The binder covered a patch of profilin formed by the helices at the two ends of its chain and the short C-terminal tail. This profilin, an actin-binding protein, came from Rhabditida.

Target sequence: MSGWNAYIDNLMSSSDGIKKAAIIGYPDASVWAHSEGAALFNVIEPELKKFASLFDNINAVPSTGADLEGIHYIVPRIDENLIFGKKDKSGFFAAKTKSVILIAIYEGENAVGSEVRSAVEKLAEYLTDSGY

Starting minibinder, 64 residues: SNRKYRKIRSLFEMLMHALASLLAQEAALPAGDRAGKDEIRRRMISLFREFLDEVEAVLREPDQ

The two are predicted to dock like this:
Amino acid sequence: MSGWNAYIDNLMSSSDGIKKAAIIGYPDASVWAHSEGAALFNVIEPELKKFASLFDNINAVPSTGADLEGIHYIVPRIDENLIFGKKDKSGFFAAKTKSVILIAIYEGENAVGSEVRSAVEKLAEYLTDSGY
Amino acid sequence: SNRKYRKIRSLFEMLMHALASLLAQEAALPAGDRAGKDEIRRRMISLFREFLDEVEAVLREPDQ
């Protein structure tokens, strides 16, 4: 059973502020699943490969920022295997496991961002515990 | 409570996917690796416990 869509459903239901989500393979950036309306993840392969490579030297990312769907985000914060990007009232959290990167793009204020971070980190731990 | 049903369905589908992954990992272990197989069994049981806890949390959410 290809249950990767269930993880997308879980992310999308974790916060009303989450507008798009994707799961991509690491390091190859292949798209394993995505929310409806995130079809751009399928078309912008060079961007996704560059995005995945950010996790190879995560401490450098705050100085360069990150691009998703043709939008440039500043990166005010990173943590072990976690990147937070911000652009106006939108942002993303991305977390890397051994095999995948989870991406959630959201809109909202700081409380929404905290909710999204918690959802992404929890799912990353779940996938790690399952062997991904 | 269509929202709660959808959340619980996603939790169940996640559980099925994770269990399939763990069963595949168990099948890939050497036949004599009893410790590895016991660890995978403990992992699978832990996923069921977490599933039940998460279902309870969803049911406790305020109705829409």

The binder's first helix lay across target residues Trp4, Tyr7, Tyr126 and Tyr132, while its second ran past target Lys122, Tyr126 and Asp129. All structures and binding outcomes here were computed predictions, and none was measured experimentally.

## Mutant 1: Q25M

Gln25, in the binder's first helix, hydrogen-bonded to the backbone of target Ser130. Following Q25M, the complex was predicted to be far less stable, and the starting design remained the current lead. No reliable pose emerged, although methionine's inability to replace the amide's bond may have mattered.

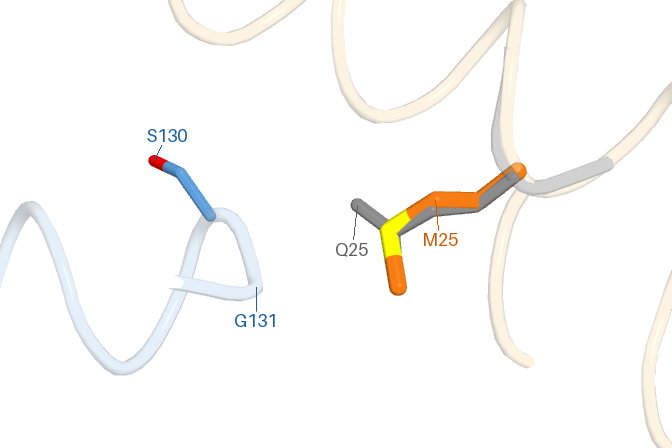
Q25M overlaid on the earlier pose, with the old side chain gray, the new one orange, and target Ser130 and Gly131 blue. In every panel, a dashed line is a polar contact in that particular model; the description keeps to bonds found in a majority of the models.

## Mutant 2: S21H

One turn earlier, binder Ser21 bonded to the target's Ser130 backbone and touched Tyr132. The S21H variant was a far better predicted binder and became the current lead. Histidine packed against target Gly131 and Tyr132 and hydrogen-bonded to the latter. Its polar ring probably covered the tail better, outweighing the loss of the Ser130 bonds from binder positions 21 and 25.

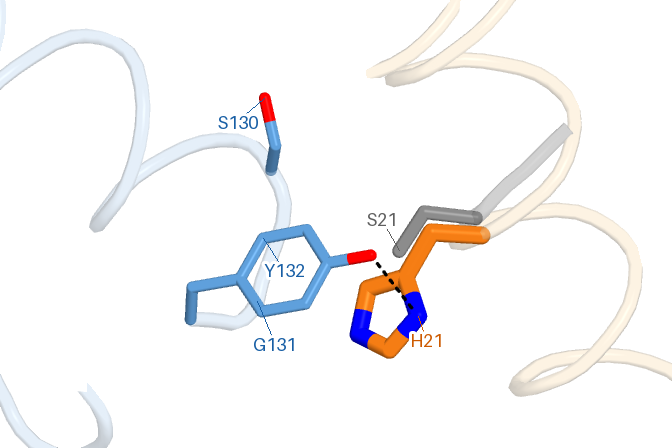
S21H beside target Ser130, Gly131 and Tyr132.

## Mutant 3: E50R

Glu50, in the binder's second helix, rested on target Tyr126. With E50R, the design was expected to bind more tightly, and the substitution was kept. Arginine touched the same tyrosine, so the contacts did not explain the gain. A positive charge may have better suited nearby target Glu125 and Asp129.

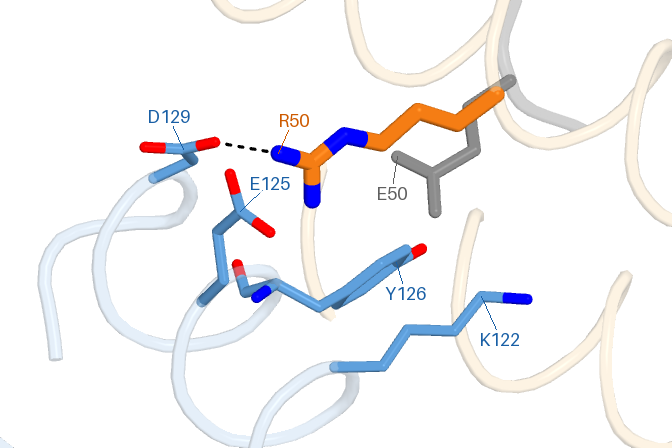
E50R with target Lys122, Glu125, Tyr126 and Asp129.

## Mutant 4: S10I/H21N

Binder Ser10 only grazed target Ala6 and Asp9, while His21 lay against the tail. Following S10I/H21N, the modelled complex was about equally stable, and neither substitution was kept. Isoleucine packed against target Asp9 and Asn10, and asparagine bonded to Tyr132 and the Ser130 backbone. Both changes could have been neutral, or their effects could have cancelled.

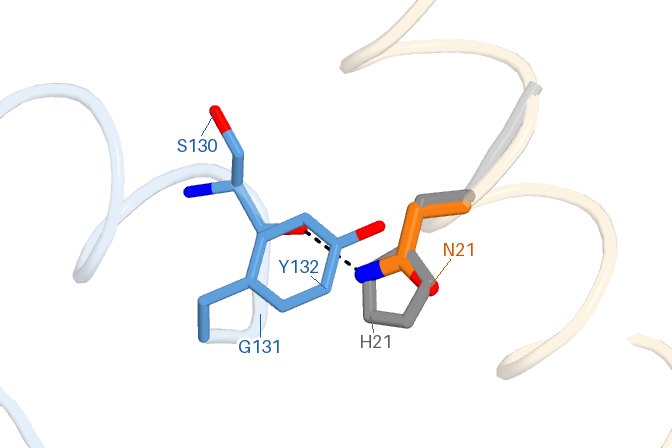
H21N near target Ser130, Gly131 and Tyr132.

## Mutant 5: L22K

Binder Leu22 leaned on target Ser130. The L22K variant was a worse predicted binder than the current lead. Lysine added hydrogen bonds to the target backbone at Asp129 and Ser130, but these perhaps failed to repay the cost of drawing a charge out of water. Binder Glu13 also approached the like-charged target Asp9.

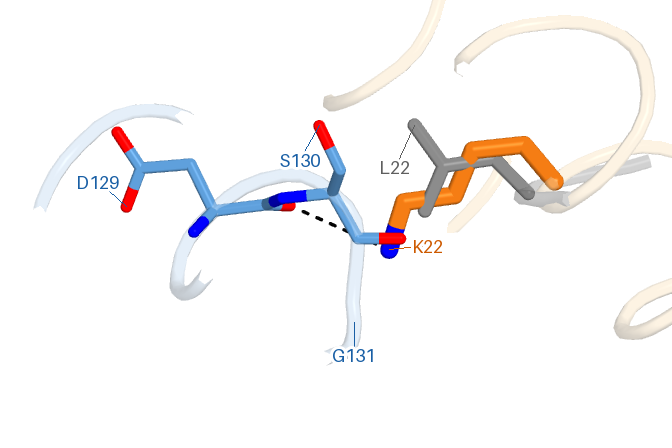
L22K beside target Asp129, Ser130 and Gly131.

## Mutant 6: M14V

Binder Met14 bridged the target helices, touching Ala6, Tyr7, Asn10 and Tyr126. With M14V, predicted binding was far looser. Valine met target Leu123 but lost Asn10, and binder Ala18 left Tyr126. The shorter side chain probably filled this space less well and altered how the helix sat.

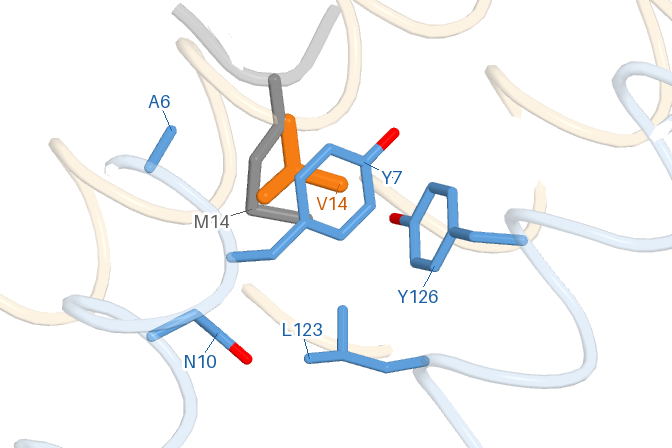
M14V among target Ala6, Tyr7, Asn10, Leu123 and Tyr126.

## Mutant 7: E54D

Glu54, in the binder's second helix, formed a salt bridge with target Lys122. Following E54D, computed stability was about the same, and the current lead stood. Aspartate kept the bridge, presumably because the flexible lysine could accommodate a shorter partner.

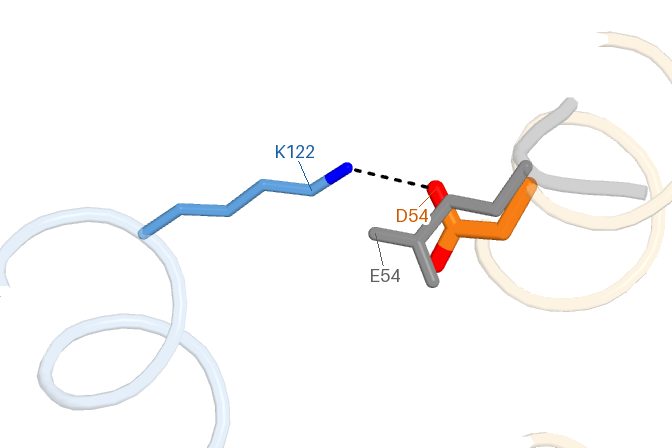
E54D opposite target Lys122.

## Mutant 8: H17M

Binder His17 nestled among target Gly3, Trp4, Tyr7 and Tyr132, hydrogen-bonding to Tyr7. The H17M variant was predicted to be a far worse binder than the current lead. The pose shifted, leaving methionine against target Ala6, Tyr7 and Asn10. A flexible, nonpolar chain apparently could not replace a flat ring that both packed and bonded.

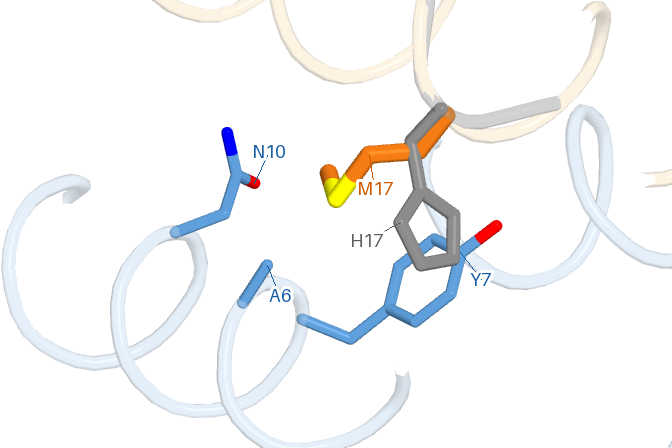
H17M near target Ala6, Tyr7 and Asn10, with the old binder overlaid on the new pose.

## Mutant 9: M14W

Tryptophan replaced binder Met14, which lay between target Tyr7 and Tyr126. With M14W, the design was expected to bind far more loosely. It could not be placed with confidence, and the rigid indole may simply have been too large for the space.

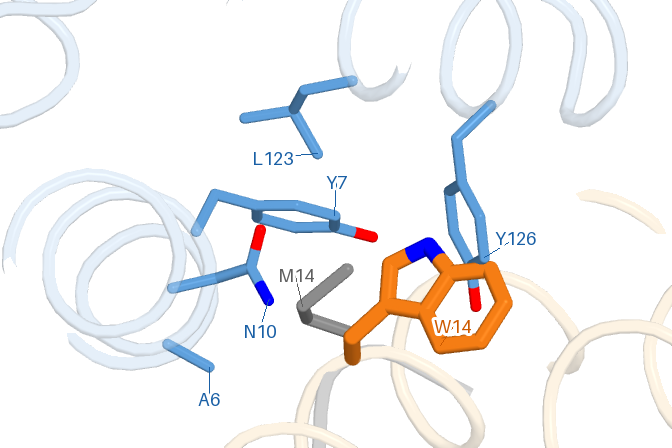
M14W overlaid on the earlier pose, near target Tyr7, Leu123 and Tyr126.

## Mutant 10: A31G

Ala31 sat in a binder loop and made no lasting contact with the target. Following A31G, the modelled complex was about as stable as before, and alanine was retained. Glycine likewise stayed clear of the target, which probably explained the indifference.

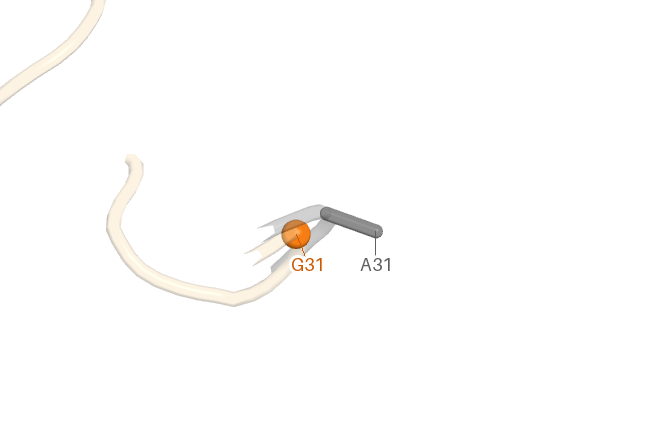
A31G, with no target residue close enough to draw.

## Mutant 11: H17F/H21Y

Binder His17 and His21 hydrogen-bonded to target Tyr7 and Tyr132, respectively. The H17F/H21Y variant was a far worse predicted binder than the current lead. The new rings preserved much of the packing but made neither bond. Aromatic bulk alone seemed insufficient, although neither substitution could be blamed separately.

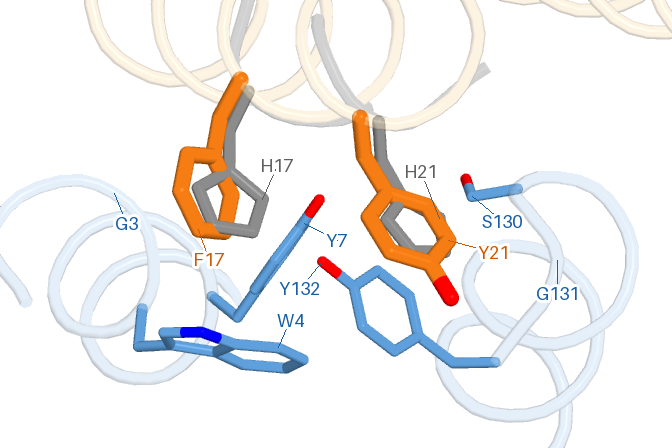
H17F/H21Y with target Trp4, Tyr7, Gly131 and Tyr132.

## Mutant 12: A18Y/H21Y

Binder Ala18 sat against target Tyr126, and His21 against Gly131 and Tyr132. With A18Y/H21Y, computed binding was far looser. The binder's new Tyr18 reached target Ser130 and Tyr132, while its Tyr21 scarcely brushed the tail, and backbone bonds from Met14 and Leu15 disappeared. The large rings may have competed for room.

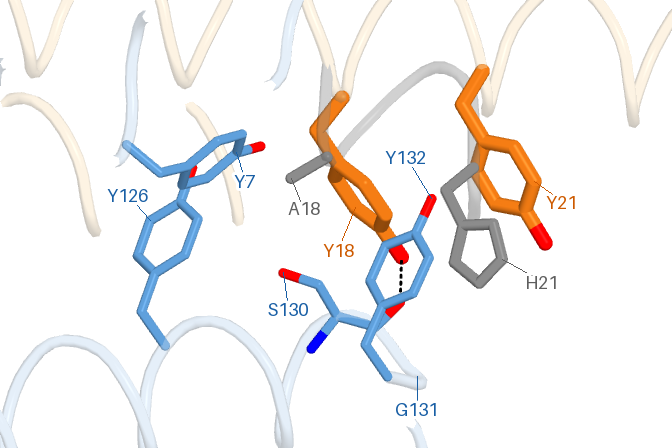
A18Y/H21Y beside target Tyr126, Ser130 and Tyr132.

## Mutant 13: H17N/A18V

Binder His17 occupied the site around target Trp4 and Tyr7, and Ala18 touched Tyr126. Following H17N/A18V, the complex was predicted to be far less stable. No dependable pose was available to interpret. Loss of the ring, crowding by valine, or both could have been responsible.

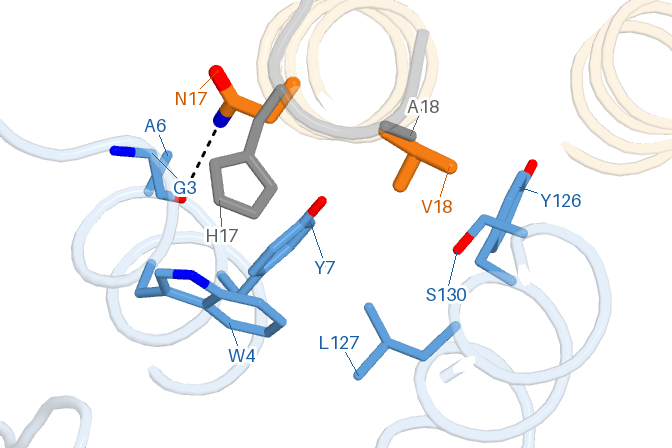
H17N/A18V with target Trp4, Tyr7 and Tyr126.

## Mutant 14: M14Q

Glutamine, similar in length but polar, replaced binder Met14 between the target helices. The M14Q variant was a far worse predicted binder than the current lead. Glutamine hydrogen-bonded to target Asn10 and still touched Tyr7 and Tyr126, but lost Ala6 as the pose shifted. This largely nonpolar site probably penalized burial of an amide.

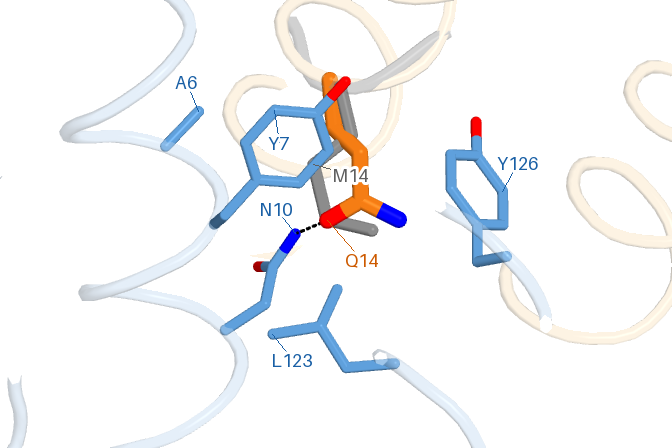
M14Q among target Ala6, Tyr7, Asn10 and Tyr126.

## Mutant 15: M14R/A18S

Binder Met14 and Ala18 both pressed against target Tyr126. With M14R/A18S, the design was expected to bind far more loosely. Its placement was uncertain, but a charge and a hydroxyl plausibly suited this nonpolar face poorly. Their individual effects remained unknown.

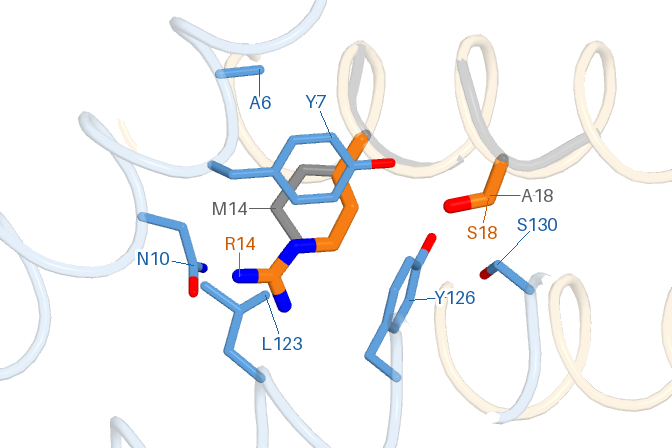
M14R/A18S overlaid on the earlier pose, near target Tyr7, Tyr126 and Ser130.

## Mutant 16: S10I/L47F

Binder Ser10 skimmed target Ala6 and Asp9, and Leu47, in the binder's second helix, touched Tyr126. Following S10I/L47F, the modelled complex was more stable, and this mutant became the current lead. Isoleucine packed against target Asp9 and Asn10, while phenylalanine spanned Tyr126, Asp129 and Ser130. Binder Gln25 and Arg43 regained bonds to the target backbone. Broader packing probably helped, though this comparison could not divide the credit.

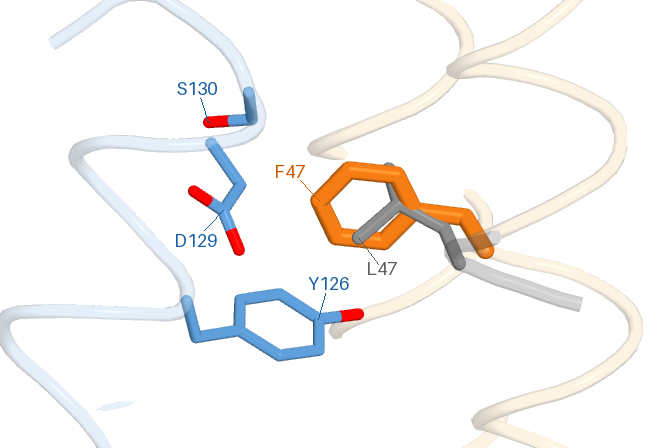
L47F against target Tyr126, Asp129 and Ser130.

## Mutant 17: F47I

Binder Phe47 covered target Tyr126, Asp129 and Ser130. The F47I variant was a worse predicted binder than the current lead. Isoleucine reached only Tyr126, and binder Gln25 and Arg43 lost their bonds to the target backbone. Since Ile10 was unchanged, the ring itself appeared to contribute, probably through its longer reach.

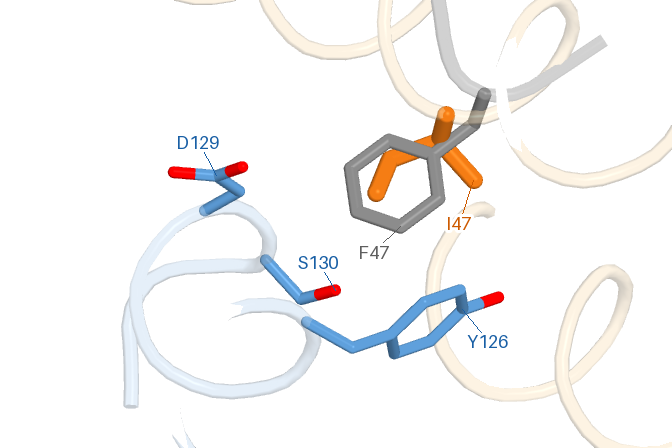
F47I beside target Tyr126, Asp129 and Ser130.

## Mutant 18: E54D

In the current lead, binder Glu54 still paired with target Lys122. With E54D, the design was predicted to bind about as tightly, and glutamate stayed. The salt bridge again survived, suggesting that the length of the acid mattered little.

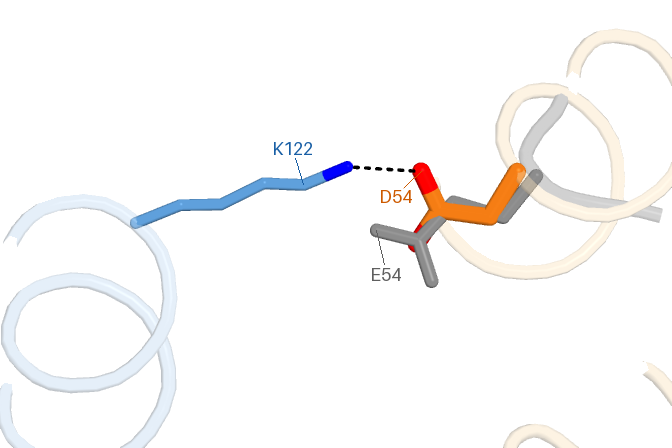
E54D facing target Lys122.

## Mutant 19: M14I

Binder Met14 still contacted target Ala6, Tyr7, Asn10 and Tyr126. Following M14I, the computed complex was about equally stable, and methionine was retained. Isoleucine kept this packing except at Asn10. Valine had also been branched and had also lost Asn10, so its poor result more likely reflected too little nonpolar volume.

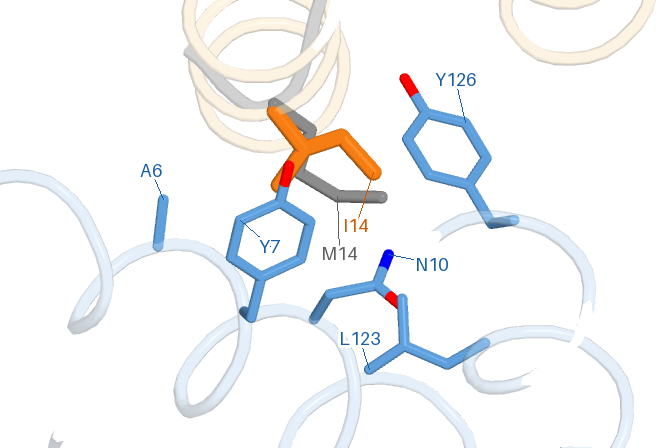
M14I among target Ala6, Tyr7, Asn10, Leu123 and Tyr126.

## What the predictions favored

The best design overall carried S10I/S21H/L47F/E50R. It had a confidently modelled interface and was predicted to bind far better than the starting design.

Final sequence: SNRKYRKIRILFEMLMHALAHLLAQEAALPAGDRAGKDEIRRRMISFFRRFLDEVEAVLREPDQ

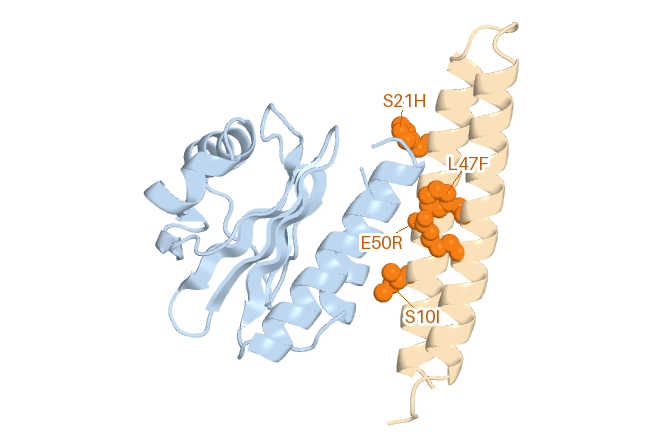
The final complex, with the target pale blue, the binder pale orange, and side chains that differ from the start as orange spheres.

The predictions favored a binder whose first helix placed a medium-sized nonpolar side chain, methionine or isoleucine, at position 14 between target Tyr7 and Tyr126. Histidines at binder positions 17 and 21 combined packing with hydrogen bonds to the target's aromatic residues, and Gln25 offered an amide to its backbone. Leucine was preferred to lysine at 22. Alanine was the safest choice at 18, although its replacements were tested only in pairs, as was Ile10.

On the binder's second helix, the predictions favored phenylalanine at 47 and arginine at 50, which in the final model formed a salt bridge with target Asp129. Either acid served at 54, opposite target Lys122. The changes to avoid were a small, very bulky or polar residue at binder position 14, removal of His17, methionine at 25, and the paired substitutions that put larger rings at 21 and at 17 or 18.